The target is a metalloregulator ArsR/SmtB family transcription factor from Actinomycetota.

Target sequence: MAQALKLSKSPKELTSLAEQYKALGDETRLRLMMAVSSSEGSEACVCELTPETGLAQSTVSHHLKLLVDSGLLSRTQRGKWAYYALTAAAKKLLK

Starting antibody Fv, numbered sequentially along each chain: VH: EVQLVESGAEVKKPGSSVKVSCKASGDNFRRWYISWVRQAPGQGLEWMGGISIIFRNPNYAQKFQGRVTITADESTSTAYMELSSLRSEDTAVYYCARHPRWGALKRKGGLKDHVWGQGTTVTVSS VL: QSALTQPASVSGSLGQSVTISCTGSSSHNIEKNAVSWYQQHPGKAPNLMIYDSNRSSGVSNRFSGSKSGNTASLTISGLQAEDEADYYCSSAARSRTVVFGGGTKLTVL

In silico complex, binder last:
């Protein structure tokens, strides 16, 4: 249960929160969030995530982009591979 | 301190099924990928399949598709492999192993906690 | 037939070096895959020695792994009696399929 009982949020914060809940409204994306959170250093490479999902890399990348665009993950390019980590917003929302 | 402990040896008749358990000890079981590998007497290692614990997504070698079922139970930190329609050529030692993940070397420490179970002997005879 | 080809046996004298090869096929090229090497003594489970070029925890620096094109190599220097064992290479494809080589029996003379 997110922060529904704490209603001291601005209109912009409510819009962002709504977008984050929409991004989490998918079982695959929830499991990706869990996988990133449970990984060493609380981050994971797309190269680690894709095989575990059983989905094509383009599909996994699409899901990860939705999570990044909603502010739930951050993305860092390290050479050939992108790494994803939970944002502070995601940690607050999912605590 | 990661360990995998498998269930005991089994003697089975052709046509029956066997289910081998693989209990893990150690942190963070949900991030593990468990592989199942068998070895017939005097033969090499043969990958059967594996499962991502957190995605609950088993993957099977084509040879075993339709006869093998791989599952896991997070509450008991246990993976299972069930092989049905047993034949005499299924006589083998069955291992579970924490398999290195694809891309594991892209991060520091990716090789720690790679372990094999002790193996479960399954004998299929009439 | 294994997708990864290893010699059936190799031998070397105490203190010498030996190299075990592992070559992918046209259908399973290993150039871009991580290749693992396992040691197995009789009656024991396999033990991970090398993942790509990295030694597993507790593995002697006498063991080293390398790869060039579609061939991976395990080199064991300073051979000791306890190195006598079966050695398997393994590779994971992008399809998440894992394959093993047929194994190589190392005899220490």
């Amino acid at each position: 249960m997110a922060q529904a009982l704490k209603l001291s949020k601005s209109p912009k914060e409510l819009t962002s929160l709504a977008e984050q809940y929409k991004a989490l409204g998918d079982e695959t994306r929830l499991r990706l969030m869990m996988a990133v959170s449970s990984s060493e250093g609380s981050e994971a490479c797309v190269c680690e995530l894709t095989p575990e999902t059983g989905l094509a890399q383009s599909t996994v990348s699409h899901h990860l982009k939705l999570l990044v665009d909603s502010g739930l993950l951050s993305r860092t390019q390290r050479g050939k591979w992108a790494y994803y980590a939970l944002t502070a917003a995601a940690k607050k929302l999912l605590k | 301190e990661v360990q995998l402990v498998e269930s005991g040896a089994e003697v089975k008749k052709p046509g029956s099924s066997v289910k081998v358990s693989c209990k893990a000890s150690g942190d963070n079981f949900r991030r593990w990928y468990i592989s199942w590998v068998r070895q017939a007497p005097g033969q090499g290692l043969e990958w059967m399949g594996g499962i991502s614990i957190i995605f609950r997504n088993p993957n099977y070698a084509q040879k075993f598709q339709g006869r093998v079922t791989i599952t896991a139970d997070e509450s008991t930190s246990t993976a299972y492999m069930e092989l049905s329609s047993l034949r005499s050529e299924d006589t083998a030692v069955y291992y579970c192993a924490r398999h290195p993940r694809w891309g594991a070397l892209k991060r520091k420490g990716g090789l720690k906690d790679h372990v094999w179970g002790q193996g479960t002997t399954v004998t299929v005879s009439s | 037939q294994s997708a990864l080809t290893q010699p059936a046996s190799v031998s070397g004298s105490l203190g010498q070096s030996v190299t075990i090869s592992c070559t992918g096929s046209s259908s399973h090229n290993i150039e871009k895959n991580a290749v693992s090497w396992y040691q197995q003594h009789p009656g024991k489970a396999p033990n991970l020695m090398i993942y790509d070029s990295n030694r597993s925890s507790g593995v002697s620096n006498r063991f080293s792994g390398s790869k060039s094109g579609n061939t991976a190599s395990l080199t064991i220097s300073g051979l000791q009696a306890e190195d006598e064992a079966d050695y398997y290479c393994s590779s994971a494809a992008r399809s998440r399929t894992v394959v093993f080589g047929g194994g190589t029996k190392l005899t220490v003379l």

All structures and effects described here are model predictions, and none has been checked in the lab.

## Design 1

Mutating heavy Arg31 to Trp, Ser52 to Tyr, Phe55 to Met and Arg107 to Leu scores far below the start. The original arginines form salt bridges with target Glu52 and Glu48, heavy Ser52 touches target Glu52, and heavy Phe55 nestles among target Arg31, Leu32, Ala35, Glu52 and Thr53. The mutant cannot be placed reliably, and no single mutation can be blamed.

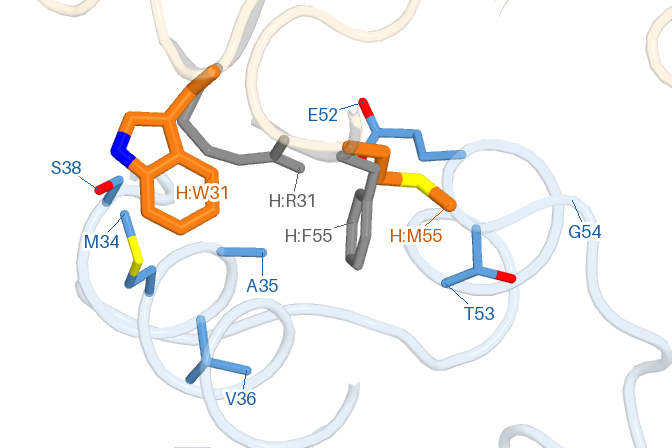
Heavy Arg31 to Trp and Phe55 to Met overlaid on the earlier pose near target Ala35 and Glu52, with old side chains gray, new ones orange and target residues blue. Dashes in these pictures mark polar contacts in a single prediction; some don't hold up in repeat predictions, and the text doesn't count them.

## Design 2

With heavy Phe55 to Val and Arg107 to Ser, predicted binding is much weaker than at the start. The binding mode becomes uncertain. Valine probably cannot fill the ring's space, and serine cannot form the salt bridge to target Glu48.

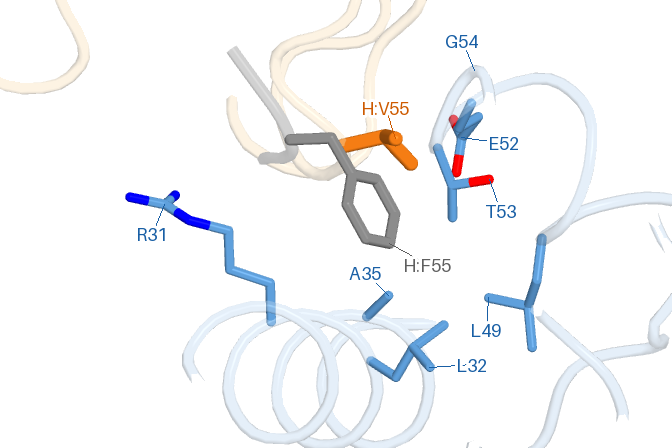
Heavy Phe55 to Val on the earlier pose, near target Leu32 and Ala35.

## Design 3

Heavy Arg31 to Ser ranks higher than the start and is carried forward. Arginine engages target Ala35, Ser38, Ser39 and Glu52, whereas serine only grazes Ser38. The antibody shifts, losing some contacts while heavy Arg30 reaches target Met34 and heavy Ser52 hydrogen-bonds to target Glu52. Removing the long side chain may allow a better overall fit.

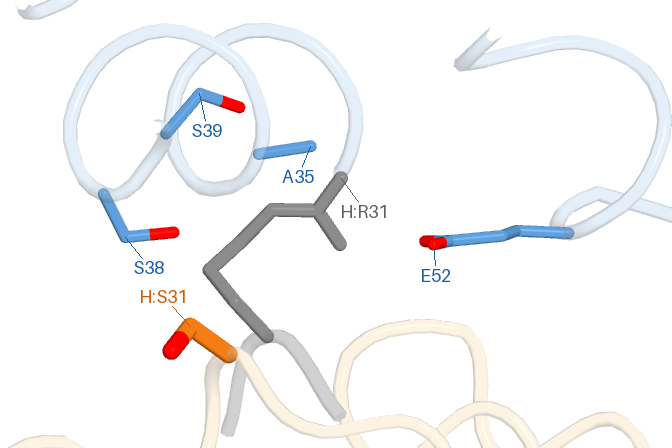
Heavy Arg31 to Ser beside target Ser38 and Glu52.

## Design 4

Heavy Phe55 to Tyr with Ala104 to Glu is computed to be highly unfavorable relative to Design 3. No dependable pose emerges. Heavy Ala104 has no lasting contact, so suspicion falls on the hydroxyl added to the closely packed ring, although the new charge could also matter.

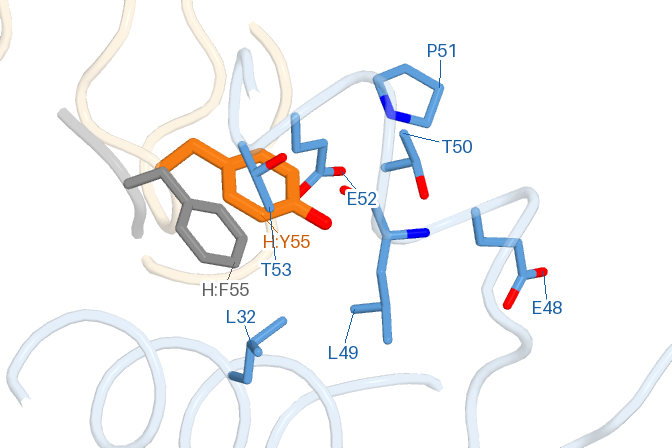
Heavy Phe55 to Tyr on the earlier pose, near target Leu32 and Glu52.

## Design 5

Heavy Ile54 to Pro scores below Design 3. The pose shifts, keeping the backbone hydrogen bond to target Arg31 and contact with Ala35 but losing this residue's packing against Arg31 and Met34. Proline's compact ring probably covers too little of that helix.

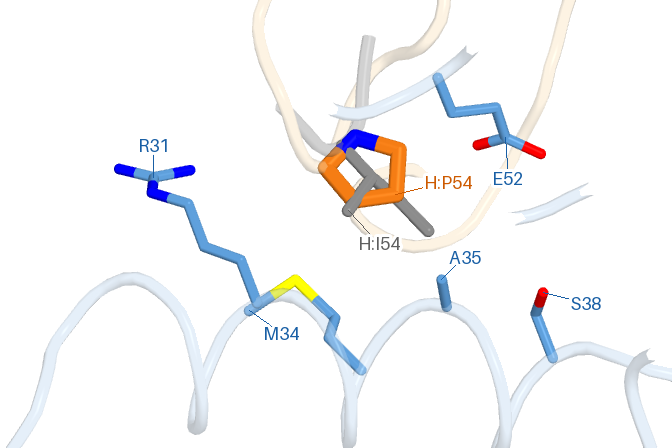
Heavy Ile54 to Pro against target Arg31, Met34 and Ala35.

## Design 6

The predicted effect of heavy Arg56 to Glu plus Gly109 to Leu is strongly negative. Glutamate turns a like-charge pairing with target Arg31 into a salt bridge, and leucine loses only a faint touch on target Glu40. These contacts do not explain the drop from Design 3.

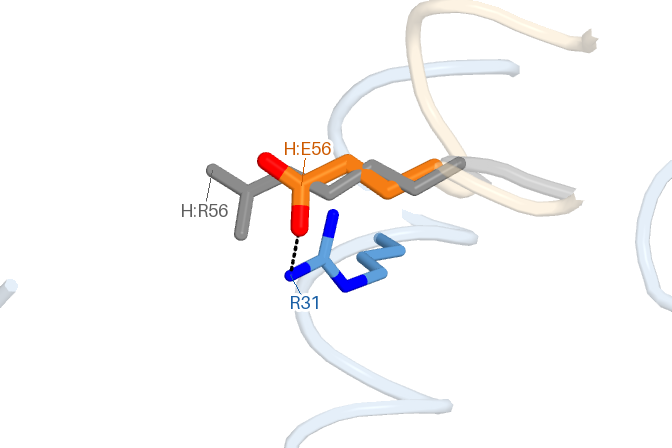
Heavy Arg56 to Glu beside target Arg31.

## Design 7

Pairing heavy Arg56 to Glu with Trp102 to Arg ranks lower than Design 3. The bridge to target Arg31 forms again, and the new arginine rests against target Glu48. However, the pose moves and light Arg96 loses its hydrogen bond to the backbone of target Pro51, so local gains may carry costs elsewhere.

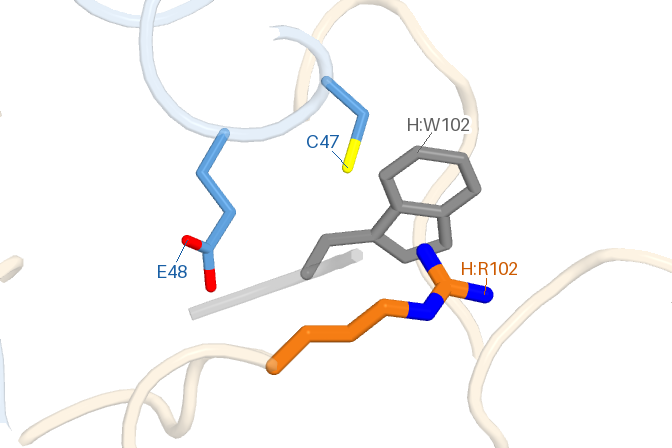
Heavy Trp102 to Arg near target Cys47 and Glu48, with the old binder on the new pose.

## Design 8

Heavy Ser31 to Ala with Gly110 to Arg scores level with Design 3 and is not kept. Alanine brushes target Ser38 just as serine does, and heavy position 110 gives up only marginal contact with target Glu40.

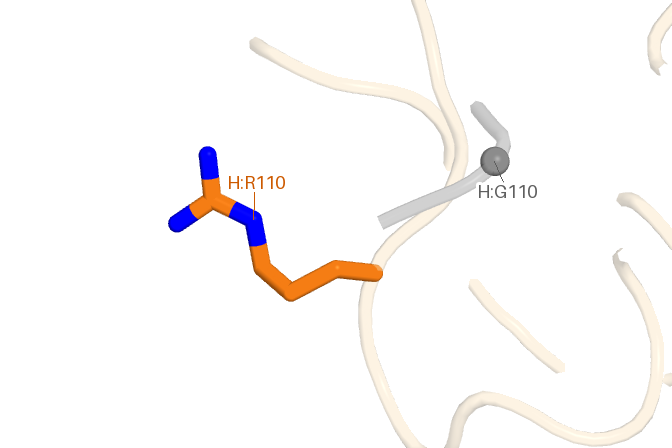
Heavy Gly110 to Arg, with the old binder on the new pose.

## Design 9

Predicted binding is far weaker than for Design 3 after heavy Phe55 to Ile, Arg101 to Tyr, Lys106 to Trp and Gly109 to Lys. These remove the phenyl ring, the charge pairing with target Glu52 and the lysine lying against target Tyr83. With the pose unresolved, their contributions remain unclear.

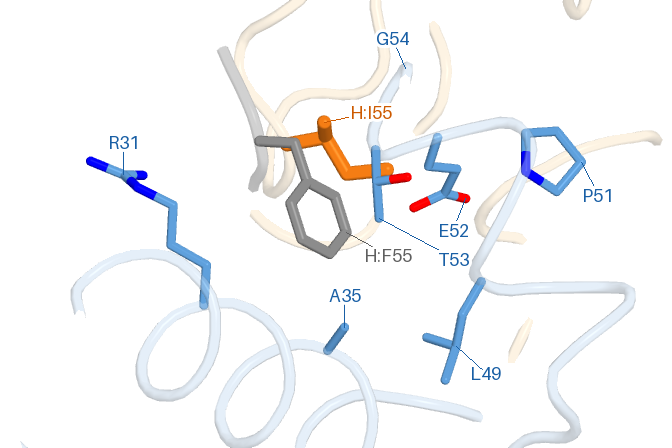
Heavy Phe55 to Ile on the earlier pose, near target Ala35 and Glu52.

## Design 10

Heavy Arg30 to Lys, Ile54 to Leu, Phe55 to Tyr and Arg107 to Trp together rank far lower than Design 3. No trustworthy complex results. Three mutations alter packing along target residues 31 to 35, and the fourth removes a salt bridge to target Glu48.

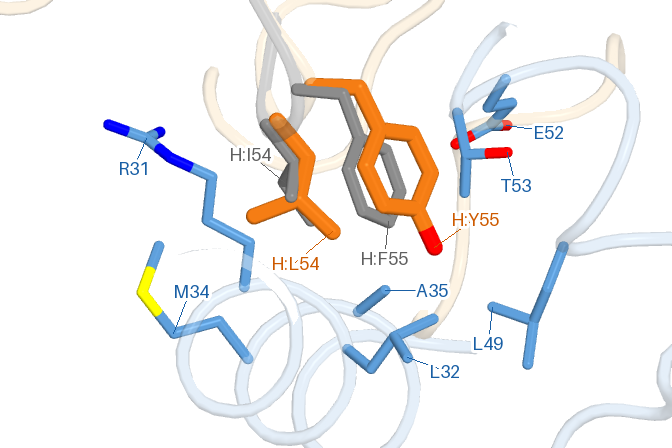
Heavy Phe55 to Tyr and Ile54 to Leu on the earlier pose, near target Met34 and Ala35.

## Design 11

Against Design 3, heavy Ser31 to Pro with Arg56 to Val is computed to be unfavorable. Proline still skims target Ser38, while valine removes the charge conflict with target Arg31 but hardly reaches it. Lost packing or a stiffer loop could be responsible.

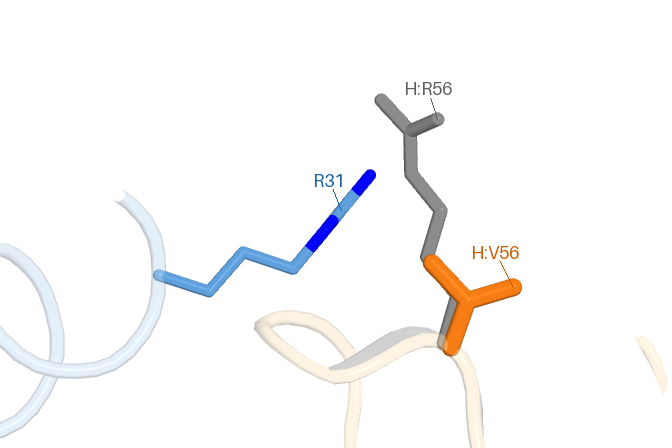
Heavy Arg56 to Val beside target Arg31.

## Design 12

Heavy Ser31 to Leu, Ile54 to Leu, Leu105 to Arg and Arg107 to Ser together score above Design 3, giving the best design so far. Heavy Leu31 now packs against target Ser38, and heavy Leu54 retains the contacts with target Arg31, Met34 and Ala35. The salt bridge from heavy position 107 to target Glu48 disappears, with heavy Arg105 just reaching that glutamate. Better packing may help, but no mutation is isolated.

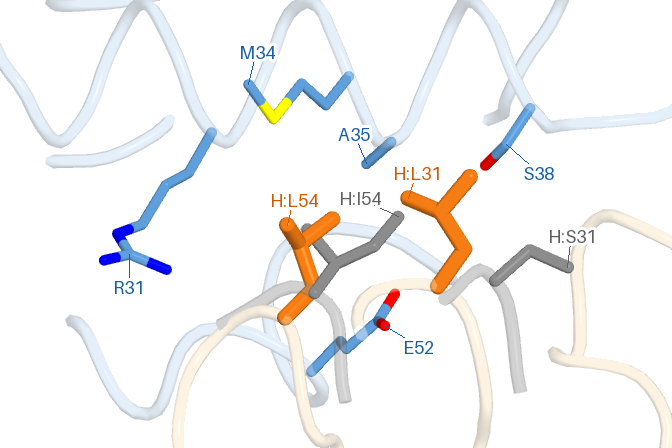
Heavy Ile54 to Leu and Ser31 to Leu against target Met34, Ala35 and Ser38.

## Design 13

Combining heavy Ser52 to Asn, Leu54 to Gln and Trp102 to Lys with light Arg94 to Tyr ranks much lower than Design 12. The old residues contact target Glu52, Met34, Glu48 and Cys47, respectively, and the mutant has no convincing pose. Putting polar glutamine against target Met34 and Ala35 is one plausible cost.

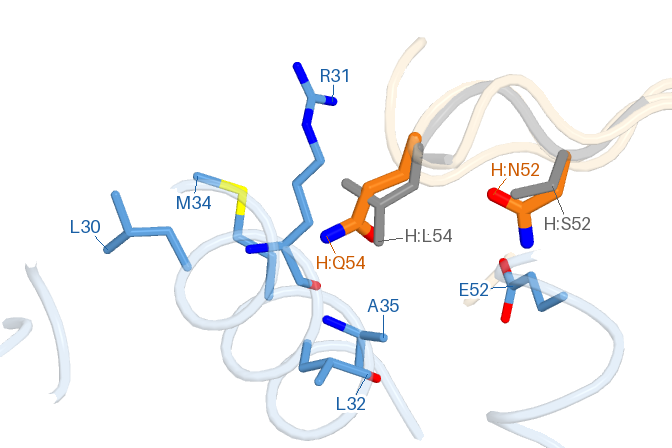
Heavy Leu54 to Gln and Ser52 to Asn on the earlier pose, near target Met34 and Glu52.

## Design 14

Heavy Phe55 to Tyr alone makes predicted binding much weaker than for Design 12. One added hydroxyl is enough to leave the placement uncertain. The site between target Leu32, Ala35, Glu52 and Thr53 probably lacks room or a hydrogen-bond partner for it. This could also account for Designs 4 and 10.

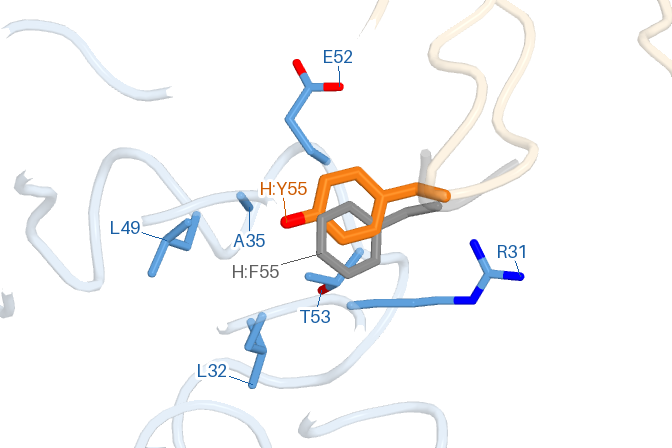
Heavy Phe55 to Tyr among target Leu32, Ala35, Glu52 and Thr53.

## Design 15

Heavy Leu31 to His, Leu54 to Ile and Asn57 to Lys, plus light Ser95 to Tyr, score far below Design 12. In the shifted pose, histidine gains contact with target Met34 while isoleucine loses it, and tyrosine makes no stable contact. Lysine loses asparagine's hydrogen bonds to the backbone of target Pro51 and Glu52, suggesting that a short amide fits better there.

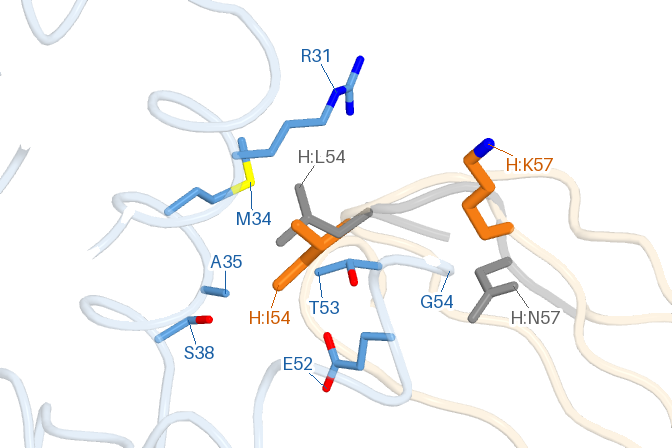
Heavy Leu54 to Ile and Asn57 to Lys near target Met34, Glu52 and Thr53.

## Design 16

Heavy Ser52 to Gln, Arg101 to Gln and Ser107 to Ile, with light Arg94 to Leu, leave predicted binding essentially unchanged, so Design 12 stays. Heavy position 101 loses its bonds to target Ser38 and Glu52, and light position 94 leaves target Cys47. The shifted pose may compensate, as heavy Glu74 pairs with target Arg31 and heavy Arg105 engages target Ala35.

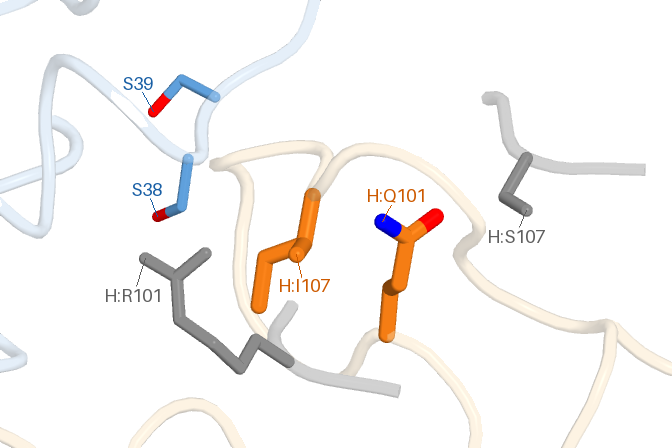
Heavy Arg101 to Gln and Ser107 to Ile near target Ser38 and Ser39, with the old binder on the new pose.

## Design 17

Heavy Phe55 to Tyr with light Ser95 to Thr has a large negative predicted effect on Design 12. The pose is again unreliable. Light Ser95 only grazes target Pro51, and the tyrosine alone already causes a large drop.

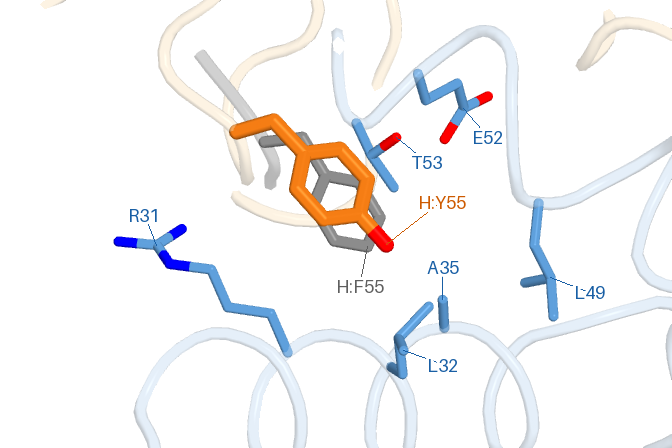
Heavy Phe55 to Tyr near target Leu32, Ala35 and Thr53.

## Design 18

Heavy Trp32 to Tyr with Tyr33 to Glu ranks higher than Design 12 and is kept. Neither position holds a steady target contact before or after, so the benefit is presumably indirect. Heavy Glu74, in the framework, gains a salt bridge to target Arg31, while heavy Ser52 lets go of target Glu52.

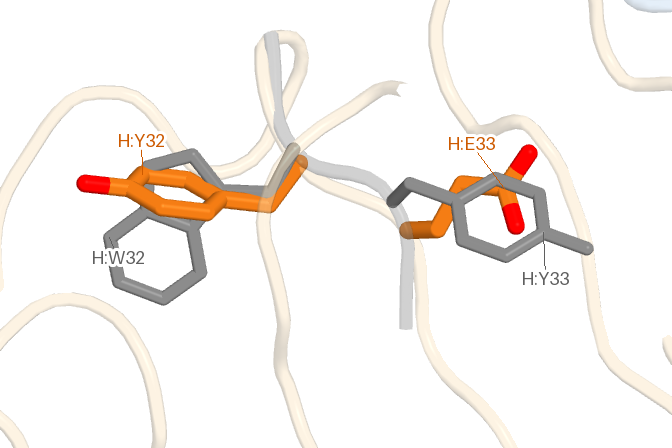
Heavy Trp32 to Tyr and Tyr33 to Glu, with no target residue close enough to show.

## What the predictions favor

Design 18 is the overall best, scoring far above the start with a confidently predicted interface: VH: EVQLVESGAEVKKPGSSVKVSCKASGDNFRLYEISWVRQAPGQGLEWMGGISILFRNPNYAQKFQGRVTITADESTSTAYMELSSLRSEDTAVYYCARHPRWGARKSKGGLKDHVWGQGTTVTVSS VL: QSALTQPASVSGSLGQSVTISCTGSSSHNIEKNAVSWYQQHPGKAPNLMIYDSNRSSGVSNRFSGSKSGNTASLTISGLQAEDEADYYCSSAARSRTVVFGGGTKLTVL

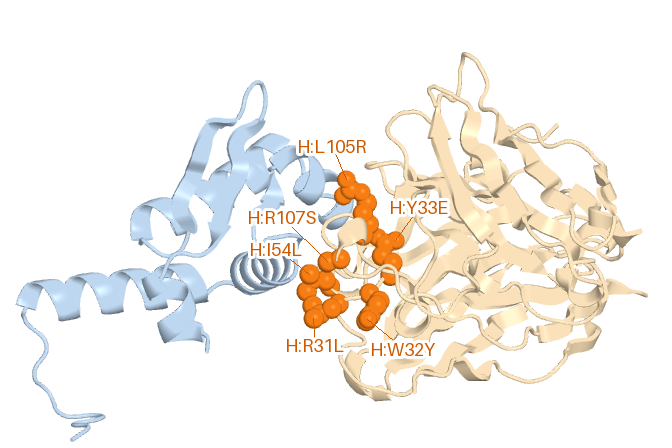
The final complex, with the target pale blue, the binder pale orange and mutated side chains as orange spheres.

The predictions favor a hydrophobic pair against the target's helices. Heavy position 55 prefers phenylalanine: every design replacing it falls sharply, though only tyrosine is tested alone. Heavy position 54 suits leucine or isoleucine against target Arg31, Met34 and Ala35. Nearby, heavy position 31 does better with serine than arginine and also accommodates leucine.

Around this core, the best model uses heavy Asn57 and light Arg96 to hydrogen-bond to the target backbone around Pro51. Heavy Arg101 and Arg105 meet the negative charges of target Glu52 and Glu48, although individual salt bridges appear replaceable.

The predictions argue against tyrosine at heavy position 55, proline at 54 and, less certainly, lysine at 57. Avoid relying on charge matching alone, too: both designs that pair heavy Glu56 with target Arg31 rank lower despite forming the salt bridge.